Antibody Fv substitutions against BioD

The target is ATP-dependent dethiobiotin synthetase BioD from Enterobacterales.

Target sequence: MKNCWFITGTDTDAGKTVATCGLLQAAAQRGWRAAGYKPVASGAEMTAEGLRNRDGLLLQRYSLSGLHYAEINPLTFAEATSPHIVSQAENRPVTAQAMSAGLQHLKTKADWIAVEGAGGWFTPLGEGFLYPEWVIREQLPVILVVGMKLGCINHALLTAEAIQASGQVLAAG

Starting Fv, with each chain numbered sequentially: VH: QVQLVQSGAEVKKPGSSVKVSCKASGYSITADYIHWVRQAPGQGLEWIGYIDLEYGKIEYNQNFKDKATITADESTNTAYMELSSLRSEDTAFYFCARQELALQYWGQGTTVTVSS VL: DIQLTQSPSSLSASVGDRVTMSCKSSQSLSDEDSDVHYLAWYQQKPGKAPKLLIYWNAVLESGVPSRFSGSGSGTDFTLTISSLQPEDIATYYCHQYNDGHTFGGGTKLEIK

Predicted structure:
Amino acid sequence: MKNCWFITGTDTDAGKTVATCGLLQAAAQRGWRAAGYKPVASGAEMTAEGLRNRDGLLLQRYSLSGLHYAEINPLTFAEATSPHIVSQAENRPVTAQAMSAGLQHLKTKADWIAVEGAGGWFTPLGEGFLYPEWVIREQLPVILVVGMKLGCINHALLTAEAIQASGQVLAAG
Amino acid sequence: QVQLVQSGAEVKKPGSSVKVSCKASGYSITADYIHWVRQAPGQGLEWIGYIDLEYGKIEYNQNFKDKATITADESTNTAYMELSSLRSEDTAFYFCARQELALQYWGQGTTVTVSS
Amino acid sequence: DIQLTQSPSSLSASVGDRVTMSCKSSQSLSDEDSDVHYLAWYQQKPGKAPKLLIYWNAVLESGVPSRFSGSGSGTDFTLTISSLQPEDIATYYCHQYNDGHTFGGGTKLEIK
Repeated sequence: MKNCWFITGTDTDAGKTVATCGLLQAAAQRGWRAAGYKPVASGAEMTAEGLRNRDGLLLQRYSLSGLHYAEINPLTFAEATSPHIVSQAENRPVTAQAMSAGLQHLKTKADWIAVEGAGGWFTPLGEGFLYPEWVIREQLPVILVVGMKLGCINHALLTAEAIQASGQVLAAG
Repeated sequence: QVQLVQSGAEVKKPGSSVKVSCKASGYSITADYIHWVRQAPGQGLEWIGYIDLEYGKIEYNQNFKDKATITADESTNTAYMELSSLRSEDTAFYFCARQELALQYWGQGTTVTVSS
Repeated sequence: DIQLTQSPSSLSASVGDRVTMSCKSSQSLSDEDSDVHYLAWYQQKPGKAPKLLIYWNAVLESGVPSRFSGSGSGTDFTLTISSLQPEDIATYYCHQYNDGHTFGGGTKLEIK
């Protein structure tokens, strides 16, 4: 019952969502009740269904049936900037408590969970609150997705070193 | 900007029926649950049921299973609740509410008065 | 059929006081493998619809002042207002959504 993984990348464009959806599909093919979780998302667009982030929609599509969007992505922001900036601007703080409660809720419905990060490993979520602090609190094993961009080796090495220094288990990207 | 606007007050005779509407704006009623809750004068809240159009589910409180019928019309973005065989104890405020993770958005309420 | 009992039925306090009120459930409001509890708290002012304050027992709804908090586990839950304000005059309802939906009878809060 501890099939819960954190998917991070070297930066915003590292292919985290494609990798996460592939993992969800593979878990479902092996008989798991798989769900994606994107606790915090920015750059969402207003749709007929409400405010929606493209990554969140893809995670919902690749998750077990019966999950509503808010269960996949509870903290959704329209402006395409870092979560700590947009959450302050909208007076909608991101808290570890809200992120953890959403994860626990999904554990009642799924037995295999892929948690997709926002941006890179050290993405700020709020004043004095970085994404790794929550990942460490939840004791999530980490999968690092490496994008093929100029400088990707440097970003991958720095990110891998930071993850290992935090004491989290690093799985190959 | 999510808003739920309900139809106006109704005065009905015992034995008749009433249909209360709940029109959503700022989002589609297919996105999440729409619940109905009543509150008799001076009393607490009583859950009636919900409709979930995304996954095709309707659930009722057992006390309302033969009393209430919940429907929706996607083309007008409106949910409905019909009460049949009205009695004086059905006199109440009736609310619709949207559930995302709990009942985050509420309509303004519709008074239904049943009197001879 | 889960029953919710709120206490006290009415409560009077002064501005600035710490206020607590109880909601007790006849059954556990969490699933076997989860610490999340399916309990919400609502504030209702006369003539108005209820307003969500807290969901999953402890998560503060967006736009709700931080003086409100929820705590408890299993069957015993508490809503706390850390420093009562004049605008907090209302009736407060708990709501369970673990198995079906039930509301508590309410706690009416007044300012002395």

All structures and binding effects here are computed rather than measured, and may be mistaken.

Heavy-chain Thr30→Asn + Asp52→Gly with light-chain Asp35→Glu + Ser62→Arg is flagged for a large predicted affinity loss against the starting design, the initial template. Heavy-chain Asp52 hydrogen-bonds to target His68, and glycine has no side chain to do so. Light-chain Arg62 would also bring a positive charge near target Arg92. Both explanations are inferences, since the variant cannot be placed reliably on the target.

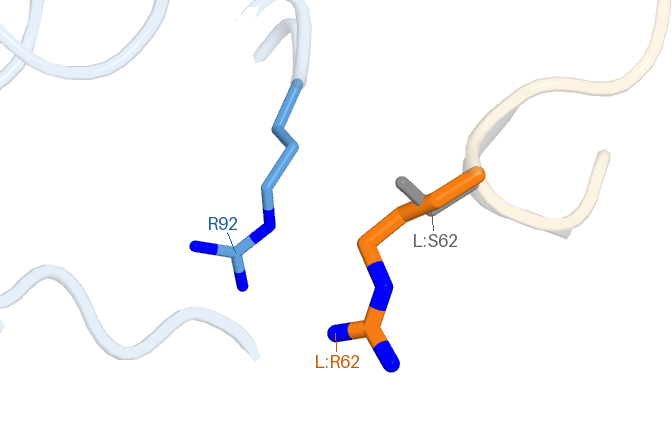
Light-chain Ser62→Arg is overlaid on the template pose near target Arg92, with the old side chain gray, the new one orange and the target blue. These views use one predicted model apiece and draw its polar contacts as dashes; some don't hold up in repeat predictions, and the text doesn't count them.

Once heavy-chain Ser28→Arg + Tyr55→His and light-chain Asp35→Phe + Val36→Ile are in the sequence, affinity is predicted to be much lower. In the template, heavy-chain Tyr55 lies against target Gly66, Leu67 and His68 and hydrogen-bonds to the Leu67 backbone. The shorter histidine may be unable to do both jobs, although no dependable pose emerges and the other substitutions could contribute.

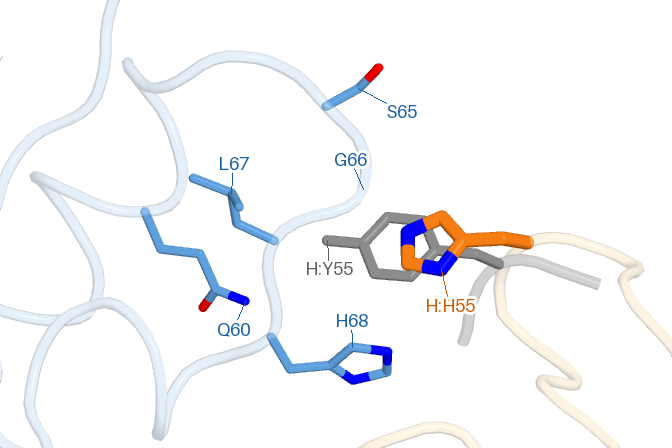
Heavy-chain Tyr55→His is shown with target Gly66, Leu67 and His68.

The interface after heavy-chain Asp32→Thr + Tyr55→Met and light-chain Asp33→Ile is modelled as far less stable. Both original heavy-chain residues rest against target His68, while light-chain Asp33 has no consistent partner. The new contacts are uncertain, but methionine offers neither the flat ring nor the hydroxyl of tyrosine, so hydrophobic bulk alone may not suit this loop.

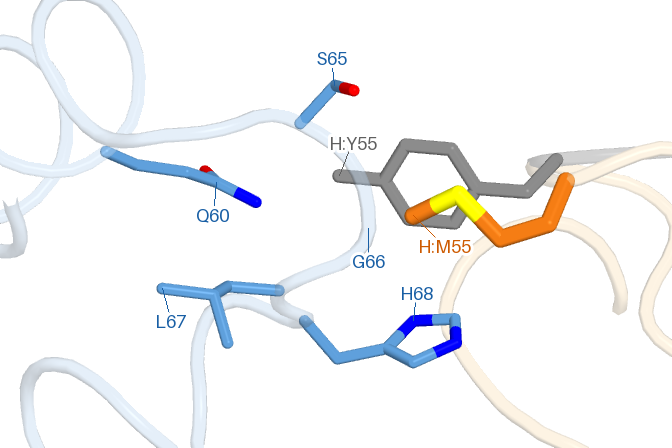
Heavy-chain Tyr55→Met is shown beside target Ser65 through His68.

Heavy-chain Ser28→Gly + Asp52→Pro + Glu100→Arg with light-chain Ser62→Phe registers a large predicted affinity loss, and no binding geometry can be trusted. Heavy-chain Ser28 pairs its backbone with that of target Ala48. Glycine could keep that bond but might loosen CDR-H1, while proline removes the carboxylate facing target His68 and may distort CDR-H2.

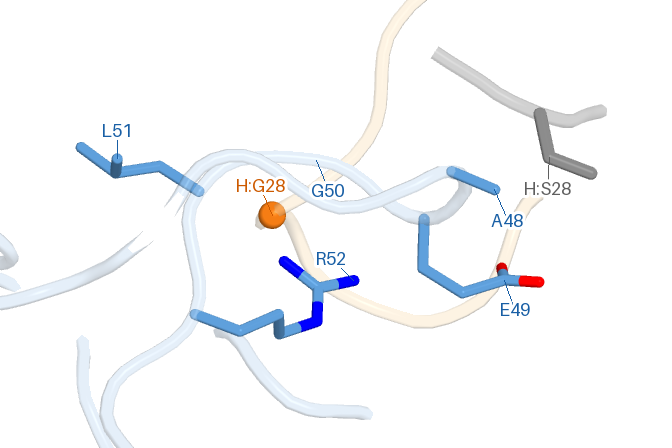
Heavy-chain Ser28→Gly is overlaid on the template pose near target Ala48 and Glu49.

With heavy-chain Tyr27→Thr + Thr30→Ser + Ile58→Leu in place, affinity is expected to be higher, and this variant becomes the template. Heavy-chain Tyr27 only grazes target Ala48 and Glu49, whereas the threonine hydrogen-bonds to the Glu49 backbone. A short hydroxyl-bearing side chain plausibly fits this loop better than a large ring. Heavy-chain Ser30 stays marginal and Leu58 makes no lasting contact, so the new bond is the likeliest explanation, though it is not tested alone. The gain comes despite heavy-chain Leu101 losing contact with target Glu71.

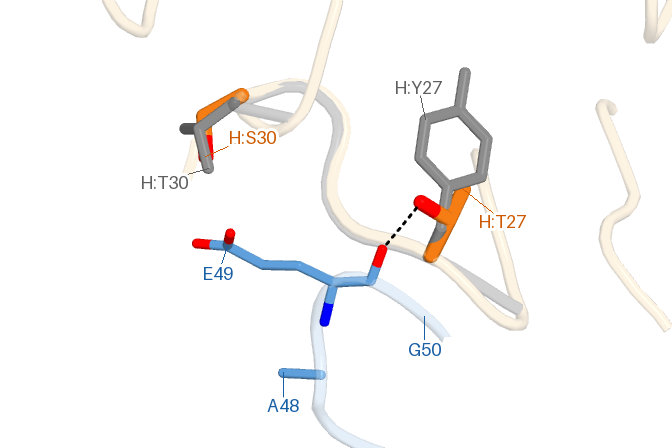
Heavy-chain Tyr27→Thr + Thr30→Ser is shown with target Ala48, Glu49 and Gly50.

After heavy-chain Thr27→Val + Arg98→Lys + Leu101→Glu, the interface is predicted to be far less stable. Valine matches threonine in shape but lacks its hydroxyl, putting the bond to target Glu49 at risk. Lysine keeps a positive charge near target Arg52, and glutamate replaces a hydrophobic contact on target Ala70 with an acid near Glu71. Without a reliable pose, these remain possible causes.

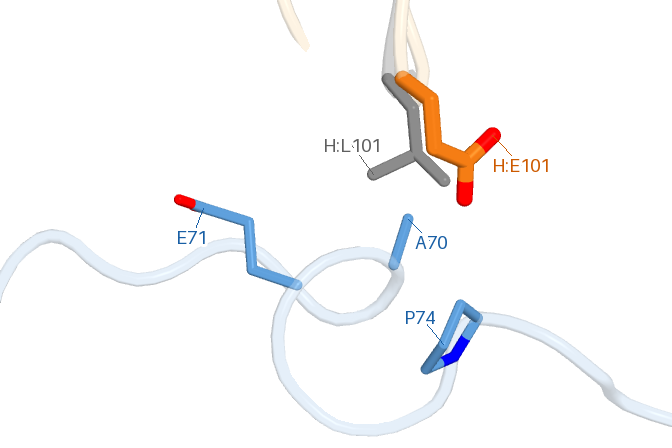
Heavy-chain Leu101→Glu is overlaid on the template pose near target Ala70, Glu71 and Pro74.

Heavy-chain Thr27→Ile + Tyr55→Asp with light-chain Ala58→Met is flagged for a steep drop in predicted affinity. The variant's placement is unresolved, but isoleucine also lacks a hydroxyl for the target Glu49 backbone. Aspartate is short and costly to bury, and seems a poor replacement for a ring covering target Gly66 through His68.

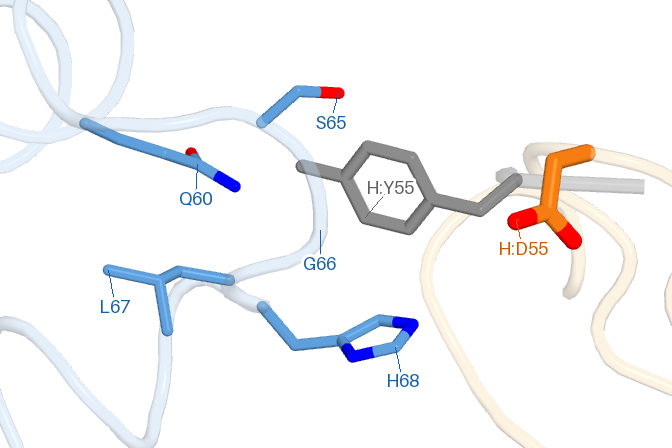
Heavy-chain Tyr55→Asp is overlaid on the template pose beside target Gly66, Leu67 and His68.

Once heavy-chain Ser28→Trp and light-chain Asp35→Leu are introduced, predicted affinity is lower. The tryptophan retains serine's backbone pairing with target Ala48 and its contact with Glu49, and adds packing and hydrogen bonding at Ala48. The leucine settles against target Gln104, which aspartate only brushes. These richer contacts do not explain the loss.

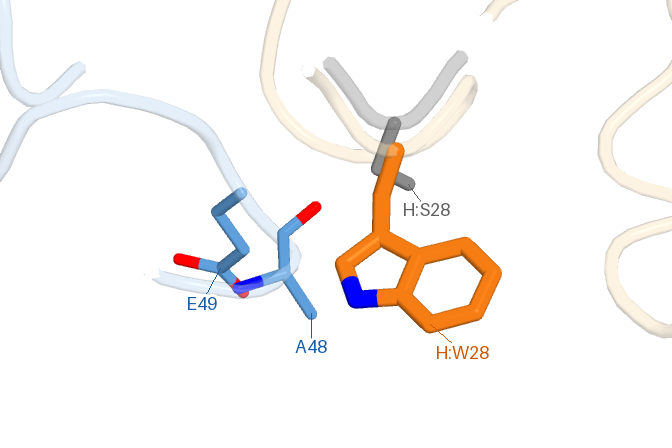
Heavy-chain Ser28→Trp is shown with target Ala48 and Glu49.

The interface after heavy-chain Asp52→His and light-chain Ala58→Asn is computed to be much less stable, with no settled pose. Histidine puts a bulkier ring where a compact acid hydrogen-bonds to target His68, which may disrupt that pairing. The asparagine, replacing an alanine at the edge of target Gln97, could share the responsibility.

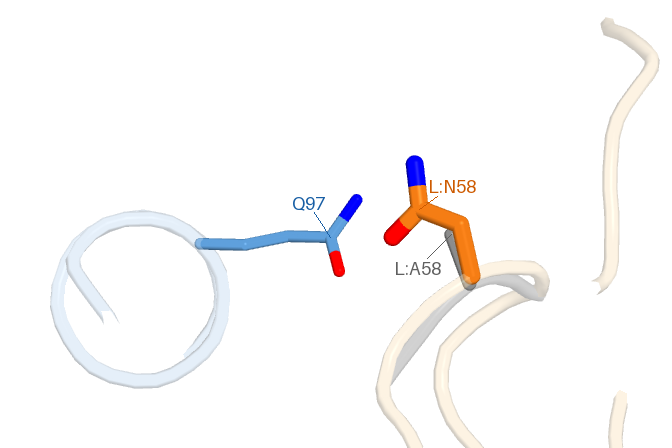
Light-chain Ala58→Asn is overlaid on the template pose near target Gln97.

Light-chain Asp31→Gly + Asn98→Leu is flagged for a predicted affinity gain, and both substitutions enter the template. Glycine gives up most of aspartate's contact with target Thr108, but nearby light-chain Ser34 adds a hydrogen bond to target Gln104, whose backbone it already engages. The glycine may let CDR-L1 sit more comfortably against this helix. Light-chain position 98 has no persistent target contact before or after, though an indirect effect is possible.

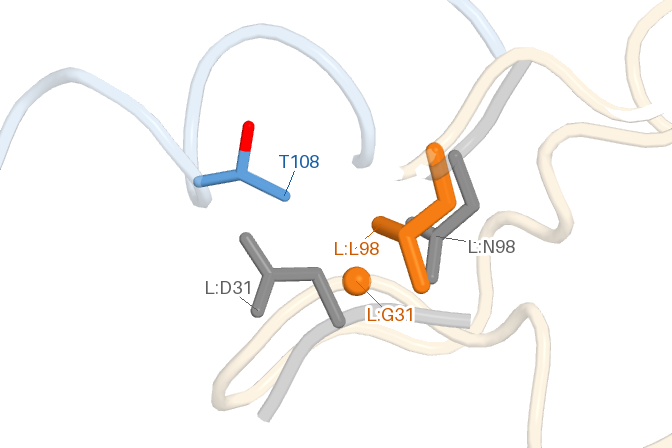
Light-chain Asp31→Gly + Asn98→Leu is shown with target Thr108.

Once heavy-chain Ala31→Val + Ile34→Met and light-chain Trp56→Phe + Ala58→Ser are in the sequence, affinity is predicted to be higher, and all are carried forward. Light-chain Ser58 turns a glancing contact with target Gln97 into hydrogen bonds through both backbone and side chain, a natural match for a glutamine amide. Light-chain Phe56 keeps the aromatic packing on target Ala101 and His105 while releasing Gly102. Heavy-chain Val31 rests on target Glu49 as alanine does, and heavy-chain Met34 has no steady partner on the target. The close approach of like charges between heavy-chain Arg98 and target Arg52 also disappears. That relief and the new bonds may both help, but their shares cannot be separated.

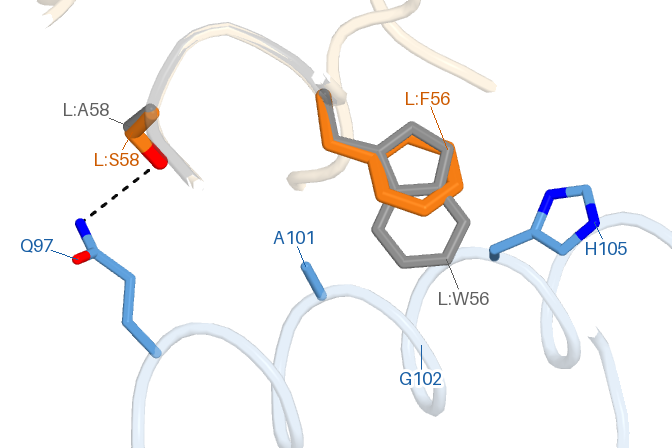
Light-chain Trp56→Phe + Ala58→Ser is shown with target Gln97, Ala101, Gly102 and His105.

The interface after heavy-chain Thr27→Phe and light-chain Gly31→Asn + Ser62→Asp is modelled as far less stable. Phenylalanine loses the bond to the target Glu49 backbone and merely skims that loop. Asparagine restores packing on target Thr108, but light-chain Ser34 loses its added bond to target Gln104, and heavy-chain Arg98 again approaches target Arg52. These setbacks appear to outweigh a new salt bridge between light-chain Asp62 and target Arg92.

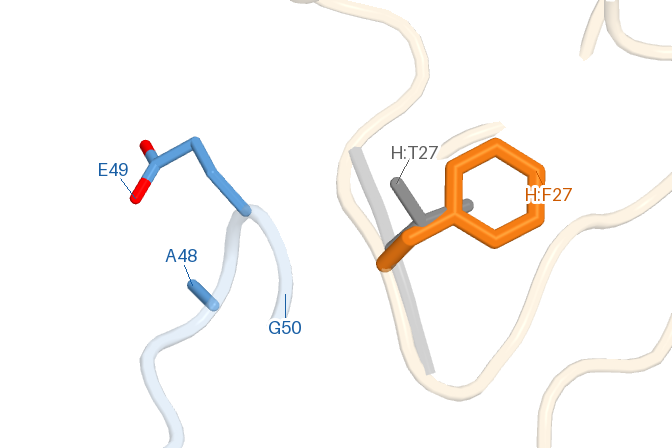
Heavy-chain Thr27→Phe is shown with target Ala48, Glu49 and Gly50.

Heavy-chain Glu54→Ser with light-chain Glu32→His + Ser62→Trp registers a predicted affinity loss. Heavy-chain Glu54 hydrogen-bonds to target Gln60, and serine, probably too short to reach, only brushes target His68. Light-chain position 32 stays on the fringe of target Thr108. The tryptophan gains packing on target Arg92 and a bond to the Asn91 backbone, apparently too little to compensate.

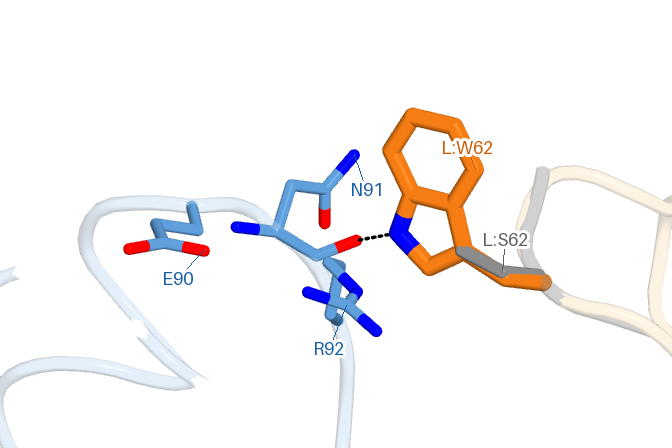
Light-chain Ser62→Trp is shown with target Glu90, Asn91 and Arg92.

With heavy-chain Val31→Leu + Tyr33→Glu + Asp52→Glu and light-chain Ser34→Arg in place, affinity is expected to be much lower. Around target His68, the variant removes an aromatic contact and lengthens the hydrogen-bonding acid. At target Gln104, it replaces a small bonded serine with a long charged side chain. Either patch could suffer, but no trustworthy pose shows which.

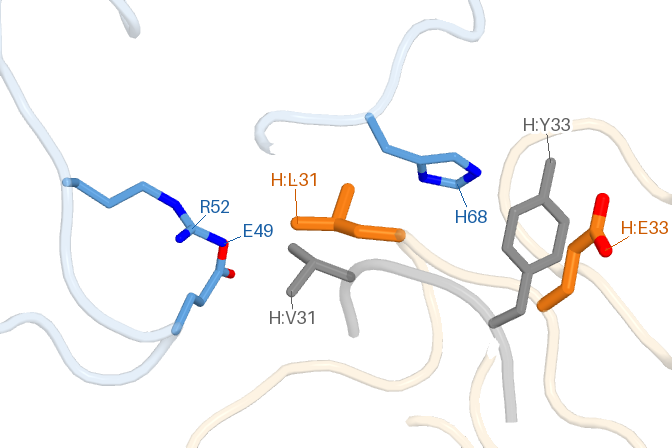
Heavy-chain Val31→Leu + Tyr33→Glu is shown with target Glu49, Arg52 and His68.

After heavy-chain Thr27→Asn + Tyr33→Ser and light-chain Gly31→Asn + Tyr38→Thr, the interface is predicted to be far less stable. Light-chain Tyr38 lies against target His105 and hydrogen-bonds to it and Thr108, and threonine sustains none of this. Heavy-chain Ser33 scarcely reaches target His68, while heavy-chain Asn27 touches target Glu49 without the backbone bond. Light-chain Asn31 regains contact with target Thr108, but the small replacements for the tyrosines seem to leave both target histidines poorly held.

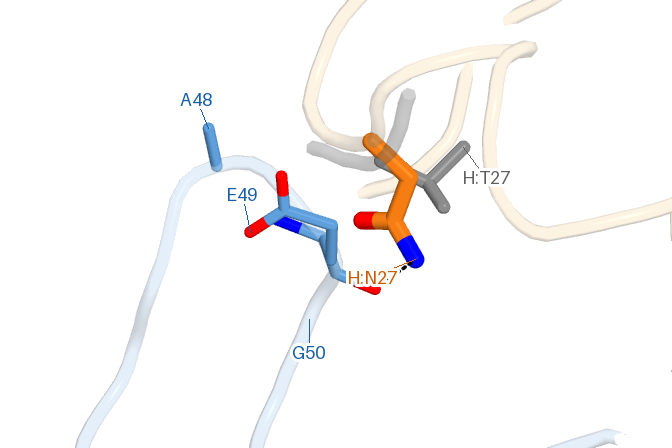
Heavy-chain Thr27→Asn is shown with target Ala48, Glu49 and Gly50.

Heavy-chain Leu101→Phe with light-chain Val36→His + Tyr38→His is flagged for a large predicted affinity loss, and its placement is uncertain. In the current template, heavy-chain Leu101 meets both target Ala70 and Glu71, where a rigid ring may not fit. The histidines replace a compact nonpolar contact on target Gln104 and a tyrosine long enough to bridge target His105 and Thr108.

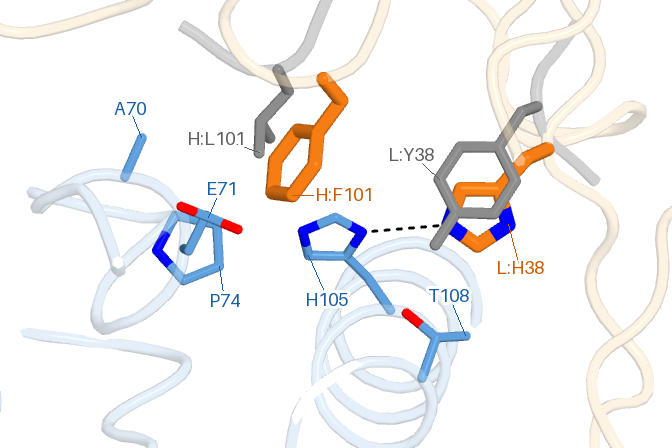
Heavy-chain Leu101→Phe and light-chain Tyr38→His are shown with target Ala70, Glu71, His105 and Thr108.

Once heavy-chain Val31→Glu and light-chain Phe56→Leu are introduced, predicted affinity is much lower. Glutamate would put a negative charge against target Glu49, and leucine removes the aromatic face lying on target Ala101 and His105. Repulsion and poorer packing are both plausible, though there is no firm pose to confirm either.

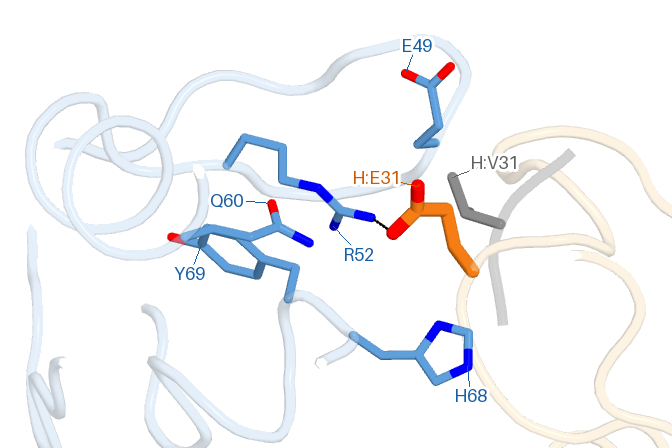
Heavy-chain Val31→Glu is shown with target Glu49, Arg52 and His68.

The best design overall carries heavy-chain Tyr27→Thr + Thr30→Ser + Ala31→Val + Ile34→Met + Ile58→Leu and light-chain Asp31→Gly + Trp56→Phe + Ala58→Ser + Asn98→Leu. It is predicted to bind far better than the start, with a confidently modelled interface.

Final Fv: VH: QVQLVQSGAEVKKPGSSVKVSCKASGTSISVDYMHWVRQAPGQGLEWIGYIDLEYGKLEYNQNFKDKATITADESTNTAYMELSSLRSEDTAFYFCARQELALQYWGQGTTVTVSS VL: DIQLTQSPSSLSASVGDRVTMSCKSSQSLSGEDSDVHYLAWYQQKPGKAPKLLIYFNSVLESGVPSRFSGSGSGTDFTLTISSLQPEDIATYYCHQYLDGHTFGGGTKLEIK

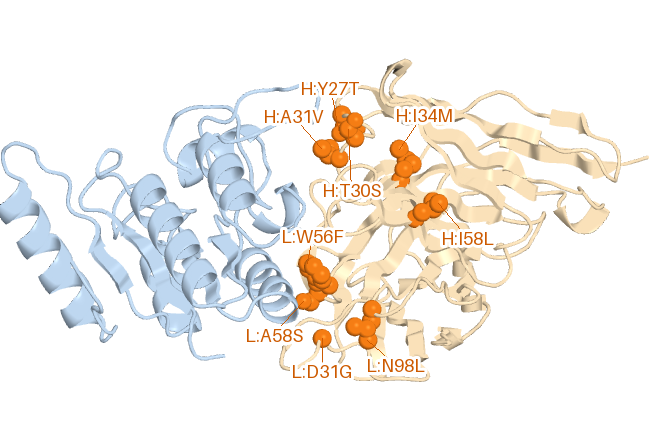
The final complex is shown with the target pale blue, the binder pale orange and side chains that differ from the start as orange spheres.

Because every variant combines substitutions, preferences at single positions are inferred. On the target loop at Ala48 and Glu49, the predictions favor compact residues: heavy-chain Thr27 and Ser28 for hydrogen bonds to the backbone, and nonpolar Val31 for packing. Around target His68, they favor aromatic heavy-chain Tyr33 and Tyr55 with the short acid Asp52, while the longer heavy-chain Glu54 reaches target Gln60. Aliphatic heavy-chain Leu101 covers target Ala70 and Glu71.

Along the target helix from Gln97 to Thr108, the predictions favor aromatic light-chain Tyr38 and Phe56 at target His105, and small polar light-chain Ser34 and Ser58 at target Gln104 and Gln97, respectively. Light-chain Val36 and Val59 supply compact packing, the backbone of light-chain Asp35 bonds to target Gln104, and glycine is preferred at light-chain position 31.

The predictions disfavor variants that replace the tyrosines at the target histidines or heavy-chain Asp52, put acids beside target Glu49 or Glu71, or add bulk at heavy-chain positions 27 and 28. Extra contacts near target Arg92 do not rescue variants that give up hydrogen bonds elsewhere. The favored binder keeps rings against the target's histidines and uses well-placed polar groups for its glutamines and exposed backbone.